Interviewer: The target is the bacterial protein B174: MPVGGKWVKVASADELSNCQVMGVEAMGIPVALYSVDGEVFATADMCSHGKARLSDGYLDELEIECPLHQGTFDIRTGAPVKAPCVVPVQSFPARIENSEVLVFIDE

The starting design is a 75-residue minibinder: RRTRYQIIIIGRRLNDDDLFVKLVIFREEISDDGEEEDSEVLYRYRNIITRGQFRRLVRLFPRRGDDRIRIIVVD

Predicted starting complex, target first:
Amino acid sequence: MPVGGKWVKVASADELSNCQVMGVEAMGIPVALYSVDGEVFATADMCSHGKARLSDGYLDELEIECPLHQGTFDIRTGAPVKAPCVVPVQSFPARIENSEVLVFIDE
Amino acid sequence: RRTRYQIIIIGRRLNDDDLFVKLVIFREEISDDGEEEDSEVLYRYRNIITRGQFRRLVRLFPRRGDDRIRIIVVD
Repeated sequence: MPVGGKWVKVASADELSNCQVMGVEAMGIPVALYSVDGEVFATADMCSHGKARLSDGYLDELEIECPLHQGTFDIRTGAPVKAPCVVPVQSFPARIENSEVLVFIDE
Repeated sequence: RRTRYQIIIIGRRLNDDDLFVKLVIFREEISDDGEEEDSEVLYRYRNIITRGQFRRLVRLFPRRGDDRIRIIVVD
């Protein structure tokens, strides 16, 4: 059981399904949400390579492409996949409950 | 140093007639050796629009100078 963390409601599941990728704020943290085949994922929204939001980028299957330099991250883990991205971004547990998207923020 | 604009337009098809569209315009500061020194978002647009509206939107962004324009359509 995580200590000091909590699940935060950040979006409707329908809204995320329509846009596939969106930026939200969870307890002051910018978070990118992703919807793929009925599953939801979450990462930090700020690209580690440059000043860009991953939520402004292109989602190809399970890889989010930074909109500025086309480097990619795995949305499940935050790991960099394609150059020029080399530093991971944080990932967060995410789920859908009662048609709402929740993200777990560890305080 | 010079200024370059980067425009990304992503359209996700929702059905035969409509797309969810993201448009972002970045202004980049580029060093003399071609490295990006800074960037900022000048404009964000997200909406559900028709295919005809999407074609008209894309036509608003012809390539100019060193600008980078990327258009992606996803099924």

Where do they meet?

Designer: Four binder strands lie across a site that offers nonpolar surface at the target's Cys19, Ala52, Tyr58, Pro67 and Leu68, and charges at its Lys51, Arg53, Asp56 and Glu65. All structures and effects here come from computer prediction, not measurement. Each candidate adds mutations to the template, meaning the best binder so far.

Interviewer: Would p.Ile10Leu with p.Ile72Leu give me a better binder?

Designer: No, it is predicted to be worse. Both isoleucines rest against the target's Tyr58, and Ile10 also covers its Gly57. The candidate has no reliable placement on the target. Leucine is equally greasy but branches farther from the backbone, so shape may matter here.

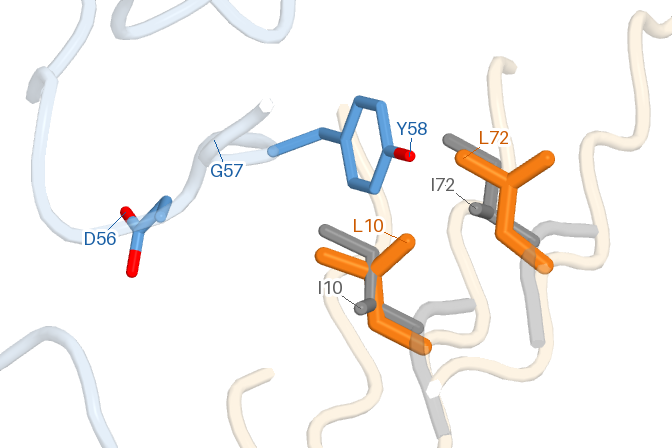
The binder's p.Ile10Leu and p.Ile72Leu near target Gly57 and Tyr58, with old side chains gray, new ones orange and target residues blue. The close-ups each come from a single predicted structure, whose polar contacts are dashed; only those that persist from model to model count as bonds in the text.

Interviewer: How does p.Ile10Gly with p.Val24Arg and p.Arg44Lys stack up against the template?

Designer: Far behind in predicted binding, with no dependable pose. Glycine removes the side chain covering target Gly57 and Tyr58. The binder's Val24 and Arg44 both touch target Asp56, Arg44 through a salt bridge, and two long positive side chains might crowd that spot.

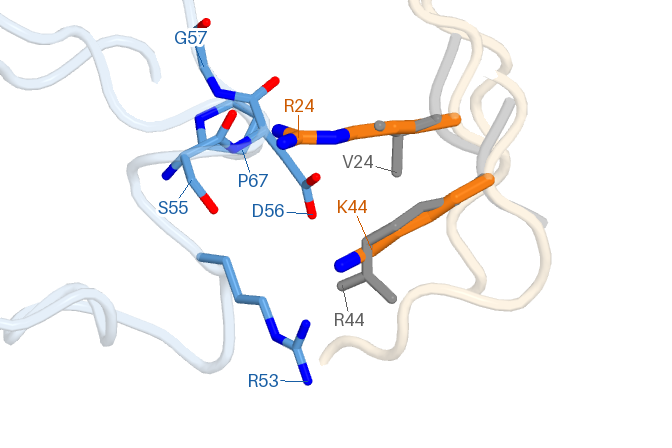
The mutations p.Arg44Lys and p.Val24Arg near target Arg53 and Asp56, with the candidate laid onto the template's pose.

Interviewer: What do p.Leu14Phe, p.Phe20Leu and p.Arg70Gln do to binding?

Designer: Decline, by the prediction. In the template, Leu14 and Phe20 lean on target Asn18 and Cys19, while Arg70 pairs with target Glu65 and lies against target Gln70. Neutral glutamine cannot form that salt bridge, though the candidate's placement is too uncertain to show which change matters.

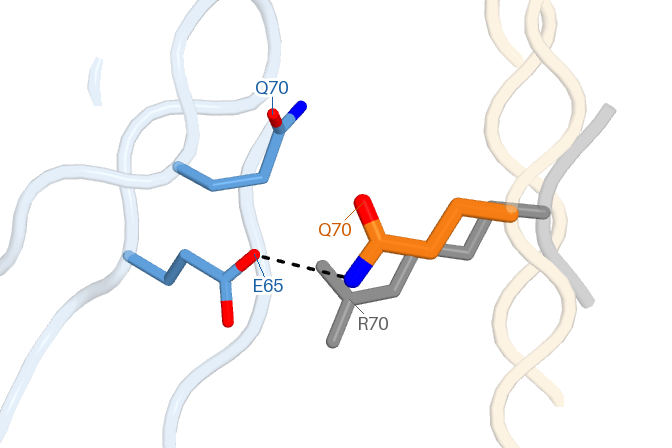
The binder's p.Arg70Gln beside target Glu65 and Gln70.

Interviewer: Should I order p.Ile8Lys with p.Phe26Met and p.Arg44Trp?

Designer: No, expect a much worse binder, with no settled position. The binder's Ile8 sits on target Pro67, and its Phe26 spans target Ala52, Pro67 and Leu68. A charge and a flexible chain probably suit that nonpolar patch poorly, and tryptophan cannot salt-bridge to target Asp56.

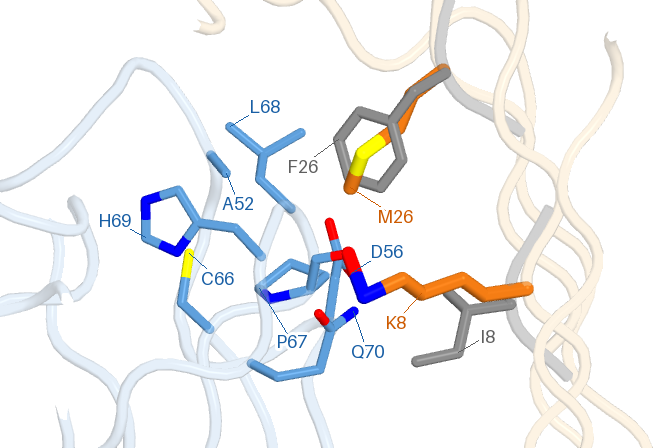
The mutations p.Phe26Met and p.Ile8Lys near target Ala52, Pro67 and Leu68.

Interviewer: Where does p.Leu14Gly with p.Arg70Ala and p.Val74Ile stand?

Designer: Far behind, as modelled. It strips away the side chains meeting target Asn18 and Glu65, and enlarges the one against target Tyr58. No trustworthy pose emerges; the two truncations are plausible causes, but neither is isolated.

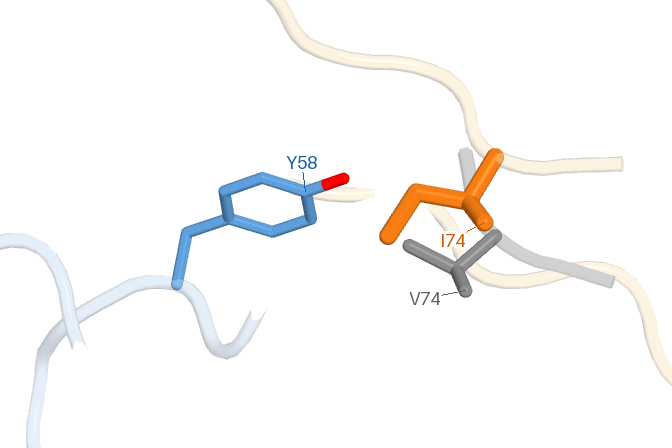
The binder's p.Val74Ile beside target Tyr58.

Interviewer: What is the consequence of p.Leu14Ile, p.Phe20Lys and p.Arg44Phe?

Designer: A large predicted decline, without a clear binding position. The contact with target Asn18 is offered a different shape, and the ring on target Cys19 becomes a charge. Phenylalanine at 44 removes a positive charge close to target Arg53, but also the partner for target Asp56, which may be a poor trade.

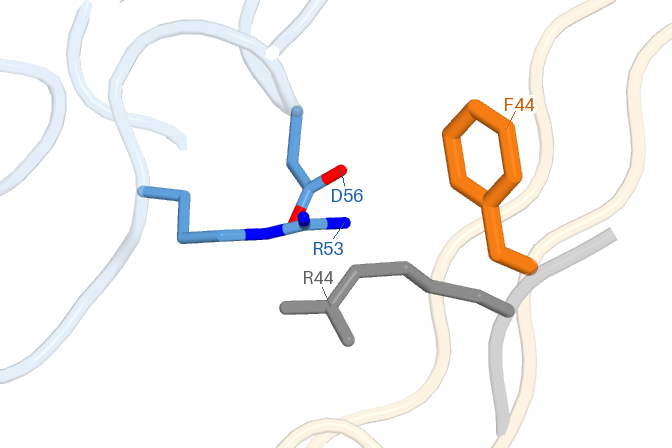
The binder's p.Arg44Phe beside target Arg53 and Asp56.

Interviewer: Would I do better with p.Phe20Trp, p.Arg44Asn and p.Val74Thr?

Designer: No, the prediction is for a worse binder, and its pose is uncertain. Tryptophan adds bulk by target Cys19, threonine puts a hydroxyl where valine meets target Tyr58, and asparagine lacks arginine's reach and charge toward target Asp56. Any of these could contribute.

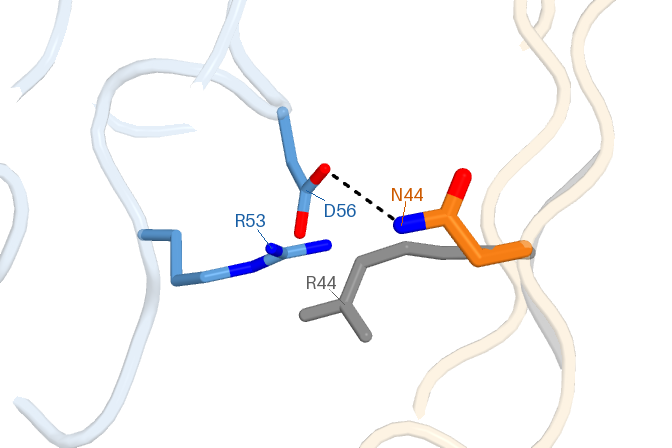
The binder's p.Arg44Asn beside target Arg53 and Asp56.

Interviewer: How does p.Arg1Gly with p.Lys22Asn compare?

Designer: It is predicted to come out ahead, and becomes the template. Lys22 hydrogen-bonds to the target backbone at Ser55 and Gly57, whereas Asn22 bonds to target Asp56. The binder's Ser39 loses its bond to the backbone of target Lys51. Position 1 makes no lasting contact either way, so I suspect the short amide fits better, though the two mutations are not separated.

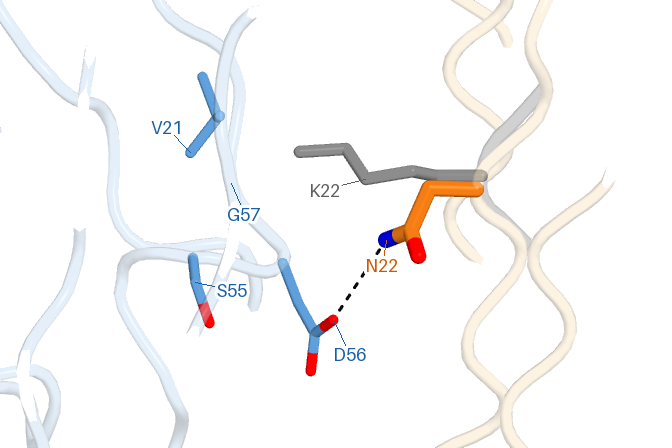
The binder's p.Lys22Asn among target Ser55, Asp56 and Gly57.

Interviewer: Sum up the effect of p.Ser39Ala, p.Val41Ala and p.Ile48Pro.

Designer: Decline, predicted to be large, with no reliable pose. All three lie in the binder's third strand, where Ser39 only grazes target Lys51 and Leu68 and the other two make no stable contact. The contacts don't explain this; the strand itself may be disturbed.

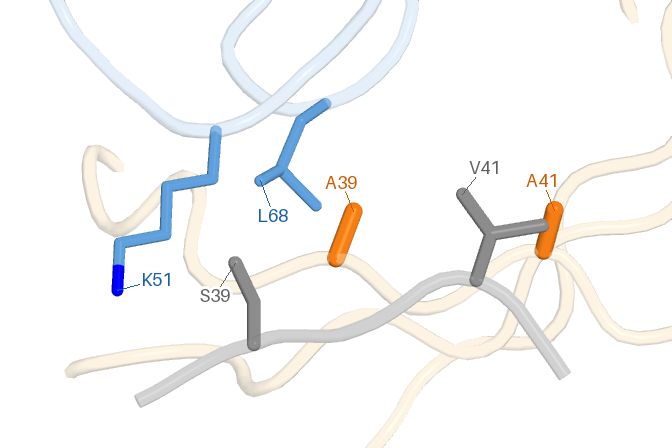
The mutations p.Ser39Ala and p.Val41Ala with target Lys51 and Leu68, the candidate laid onto the template's pose.

Interviewer: Is p.Gln6Ile with p.Phe26Met worth ordering?

Designer: No, it is predicted to bind far worse. Ile6 touches target Leu68 but cannot make glutamine's hydrogen bond to that residue's backbone. Met26 still reaches target Pro67 and Leu68, but no longer Ala52. The binder's Ile10 also loses target Gly57, and its Asn22 loses target Asp56, suggesting a looser fit across the sheet.

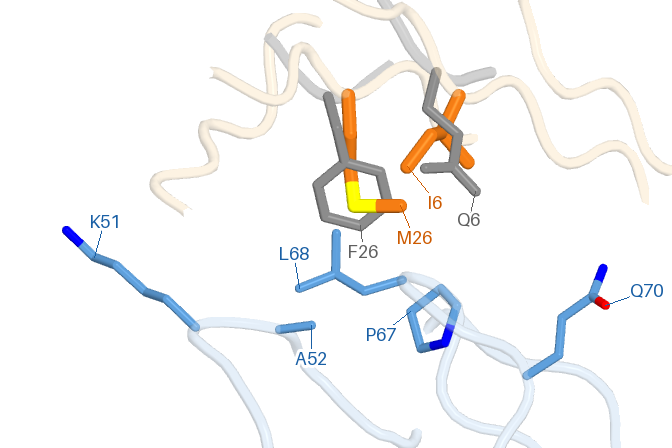
The mutations p.Phe26Met and p.Gln6Ile near target Ala52, Pro67 and Leu68.

Interviewer: How does p.Ile8Thr with p.Phe20Thr and p.Arg46Gln measure up?

Designer: Roughly level in the prediction, so the template stays. Thr8 keeps the contact with target Pro67 and adds a hydrogen bond to its backbone. Thr20 leaves target Cys19 and merely brushes Asn18, while Gln46 drops arginine's bond to the backbone of target Val21. The binder's Arg12 also loses backbone bonds to target Ser17 and Asn18. Either the gain offsets the losses, or those contacts matter little.

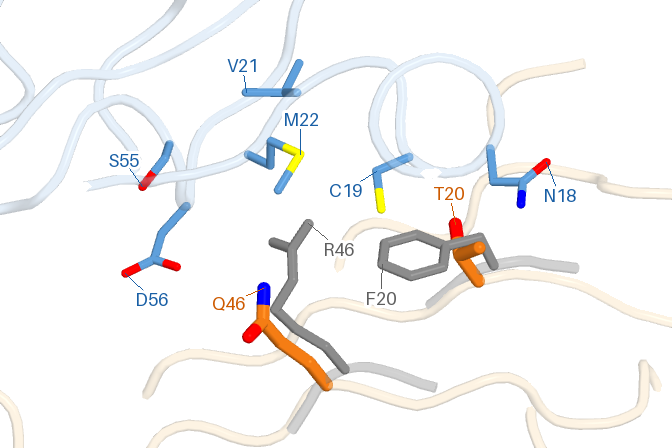
The mutations p.Arg46Gln and p.Phe20Thr near target Asn18, Cys19 and Val21.

Interviewer: A verdict on p.Gly11Ala with p.Ser39Ala and p.Ile48Pro?

Designer: Improvement, as computed, making this the new template. Ala39 skims target Lys51 and Leu68 as serine does, positions 11 and 48 stay out of steady contact, and the binder's Asp38 loses its salt bridge to target Lys51. So the contacts offer no explanation. Two of these mutations also appear in the candidate with p.Val41Ala, which suggests that losing Val41 hurts, that Ala11 helps by stiffening the first strand, or both.

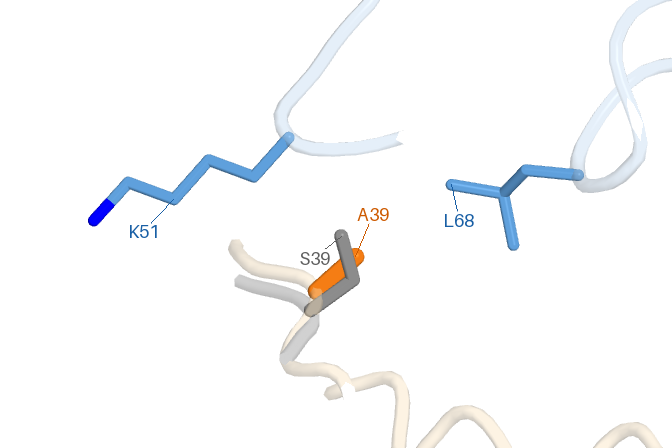
The binder's p.Ser39Ala beside target Lys51 and Leu68.

Interviewer: Would p.Phe20Trp with p.Ile72Phe bind better?

Designer: No, worse, the prediction says. Trp20 still rests on target Cys19 and Phe72 on target Tyr58, but the binder's Asn22 loses its bond to target Asp56. The bigger rings gain no new partners and may nudge the sheet out of position.

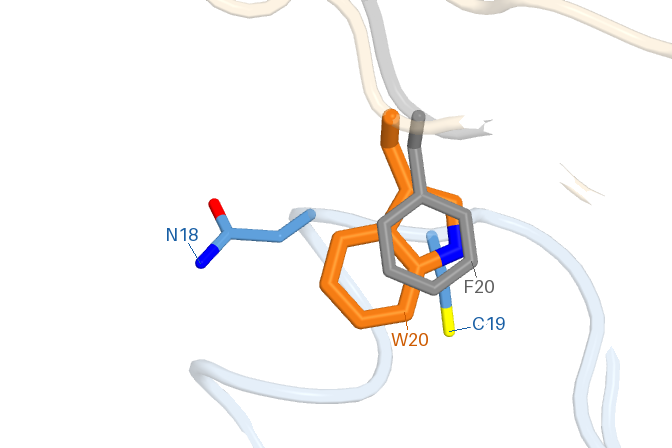
The binder's p.Phe20Trp beside target Asn18 and Cys19.

Interviewer: Where does p.Arg12Gln with p.Phe20Val and p.Phe26Met land?

Designer: Far behind in predicted binding, with no credible placement. The template's Arg12 lies along target Gln20 and hydrogen-bonds to it and to the backbone of target Leu59; glutamine may be too short for both. The rings on target Cys19 and the Pro67 patch also go. Every candidate with Met26 so far fares badly, though always alongside other mutations.

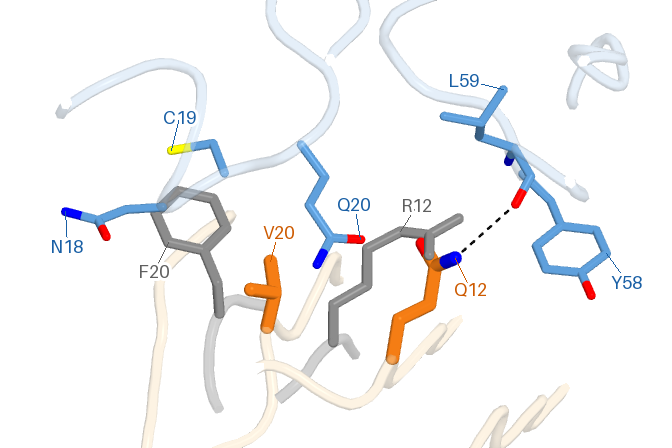
The mutations p.Arg12Gln and p.Phe20Val near target Cys19, Gln20 and Leu59.

Interviewer: And the consequence of p.Arg12Tyr, p.Arg46Leu and p.Arg70Phe?

Designer: A steep predicted decline, leaving the pose unresolved. These arginines bond to target Gln20 and Leu59, Val21, and Glu65 respectively, and Arg46 also touches target Met22. The replacements offer bulk but no charge and little hydrogen bonding, which probably suits those polar partners badly.

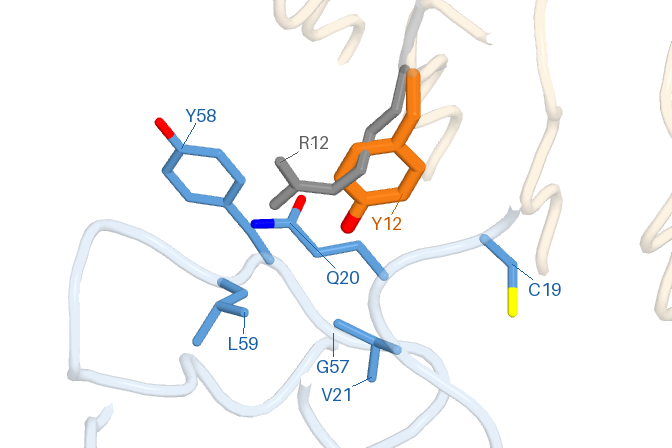
The binder's p.Arg12Tyr near target Gln20 and Leu59, with the candidate laid onto the template's pose.

Interviewer: Would ordering p.Ile7Thr with p.Ile8Val and p.Ser31Asp get me a better binder?

Designer: Yes, a better one by prediction, and it takes over as template. Val8 keeps isoleucine's contact with target Pro67, while strand position 7 and loop position 31 have no steady partner before or after. The binder's Ala39 now rests on target Leu68, and its Arg46 on target Cys19. The smaller valine may let the sheet settle closer, but the credit belongs to the three together.

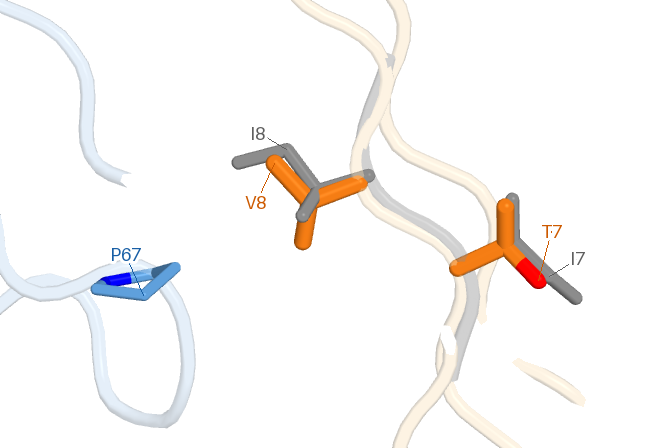
The mutations p.Ile8Val and p.Ile7Thr with target Pro67.

Interviewer: How does p.Val8Leu with p.Arg63Asp and p.Ile71Val stack up?

Designer: Behind, as predicted. Leu8 still meets target Pro67, and positions 63 and 71 make no regular contact in either form. The binder's Arg12 trades its bond to target Gln20 for backbone bonds to target Ser17 and Asn18, and its Arg68 gains one to target Gln70. However, Asn22 loses target Asp56 and Arg46 leaves target Cys19. Leucine's shape might shift the sheet.

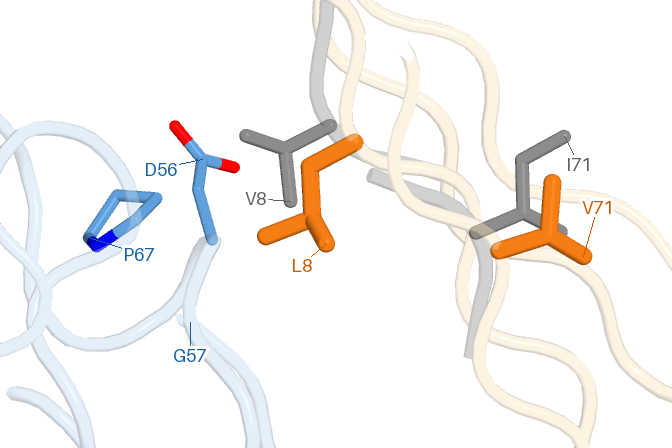
The mutations p.Val8Leu and p.Ile71Val with target Asp56, Gly57 and Pro67.

Interviewer: Briefly, what comes of p.Ile10Met, p.Phe26Trp and p.Glu28Tyr?

Designer: Decline, a large one in the prediction, with no firm pose. Methionine replaces the compact branch on target Gly57 and Tyr58. Trp26 and Tyr28 bring large rings to positions that both touch target Leu68, where they may not fit.

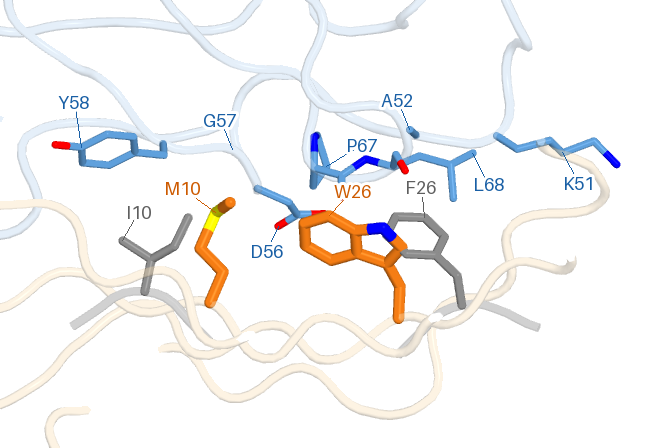
The mutations p.Phe26Trp and p.Ile10Met near target Tyr58, Pro67 and Leu68, with the candidate laid onto the template's pose.

Interviewer: Which design is best overall?

Designer: The one carrying p.Arg1Gly, p.Ile7Thr, p.Ile8Val, p.Gly11Ala, p.Lys22Asn, p.Ser31Asp, p.Ser39Ala and p.Ile48Pro. It is predicted to bind far better than the start, with a confidently modelled interface: GRTRYQTVIIARRLNDDDLFVNLVIFREEIDDDGEEEDAEVLYRYRNPITRGQFRRLVRLFPRRGDDRIRIIVVD

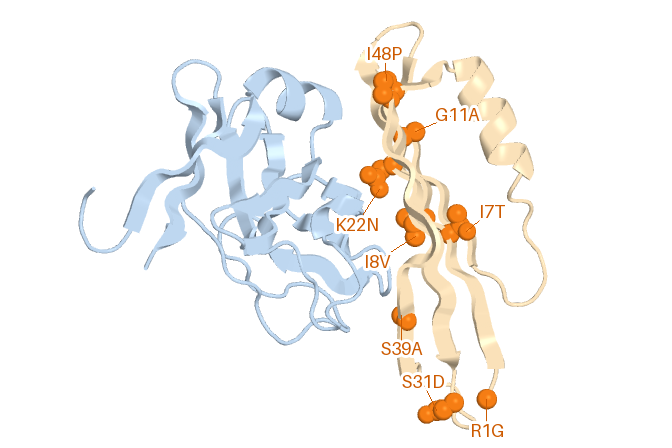
The final complex, with the target pale blue, the binder pale orange and side chains that differ from the start as orange spheres.

Interviewer: So what does this target want from a binder?

Designer: The predictions favor a close-fitting nonpolar face: Phe26 over target Ala52, Pro67 and Leu68, a compact beta-branched residue such as valine at 8, and Ile10, Ile72 and Val74 against target Tyr58. At target Asp56 they favor Asn22 and Arg44, with Val24 alongside; every candidate seen to lose the Asn22 bond falls behind. Around the edges, they favor hydrogen-bond donors: Gln6 for the backbone of target Leu68, Arg12 for target Gln20 and Arg70 for target Glu65. Phe20 and Arg46 look more negotiable, since one candidate replaces both and stays level.

The predictions argue against bigger rings or flexible chains on the nonpolar face, truncating side chains such as Ile10 and Leu14, and replacing the arginines at 12, 44 and 70. Positions away from the interface may matter too. Because the mutations come in groups, each single-position preference remains an inference.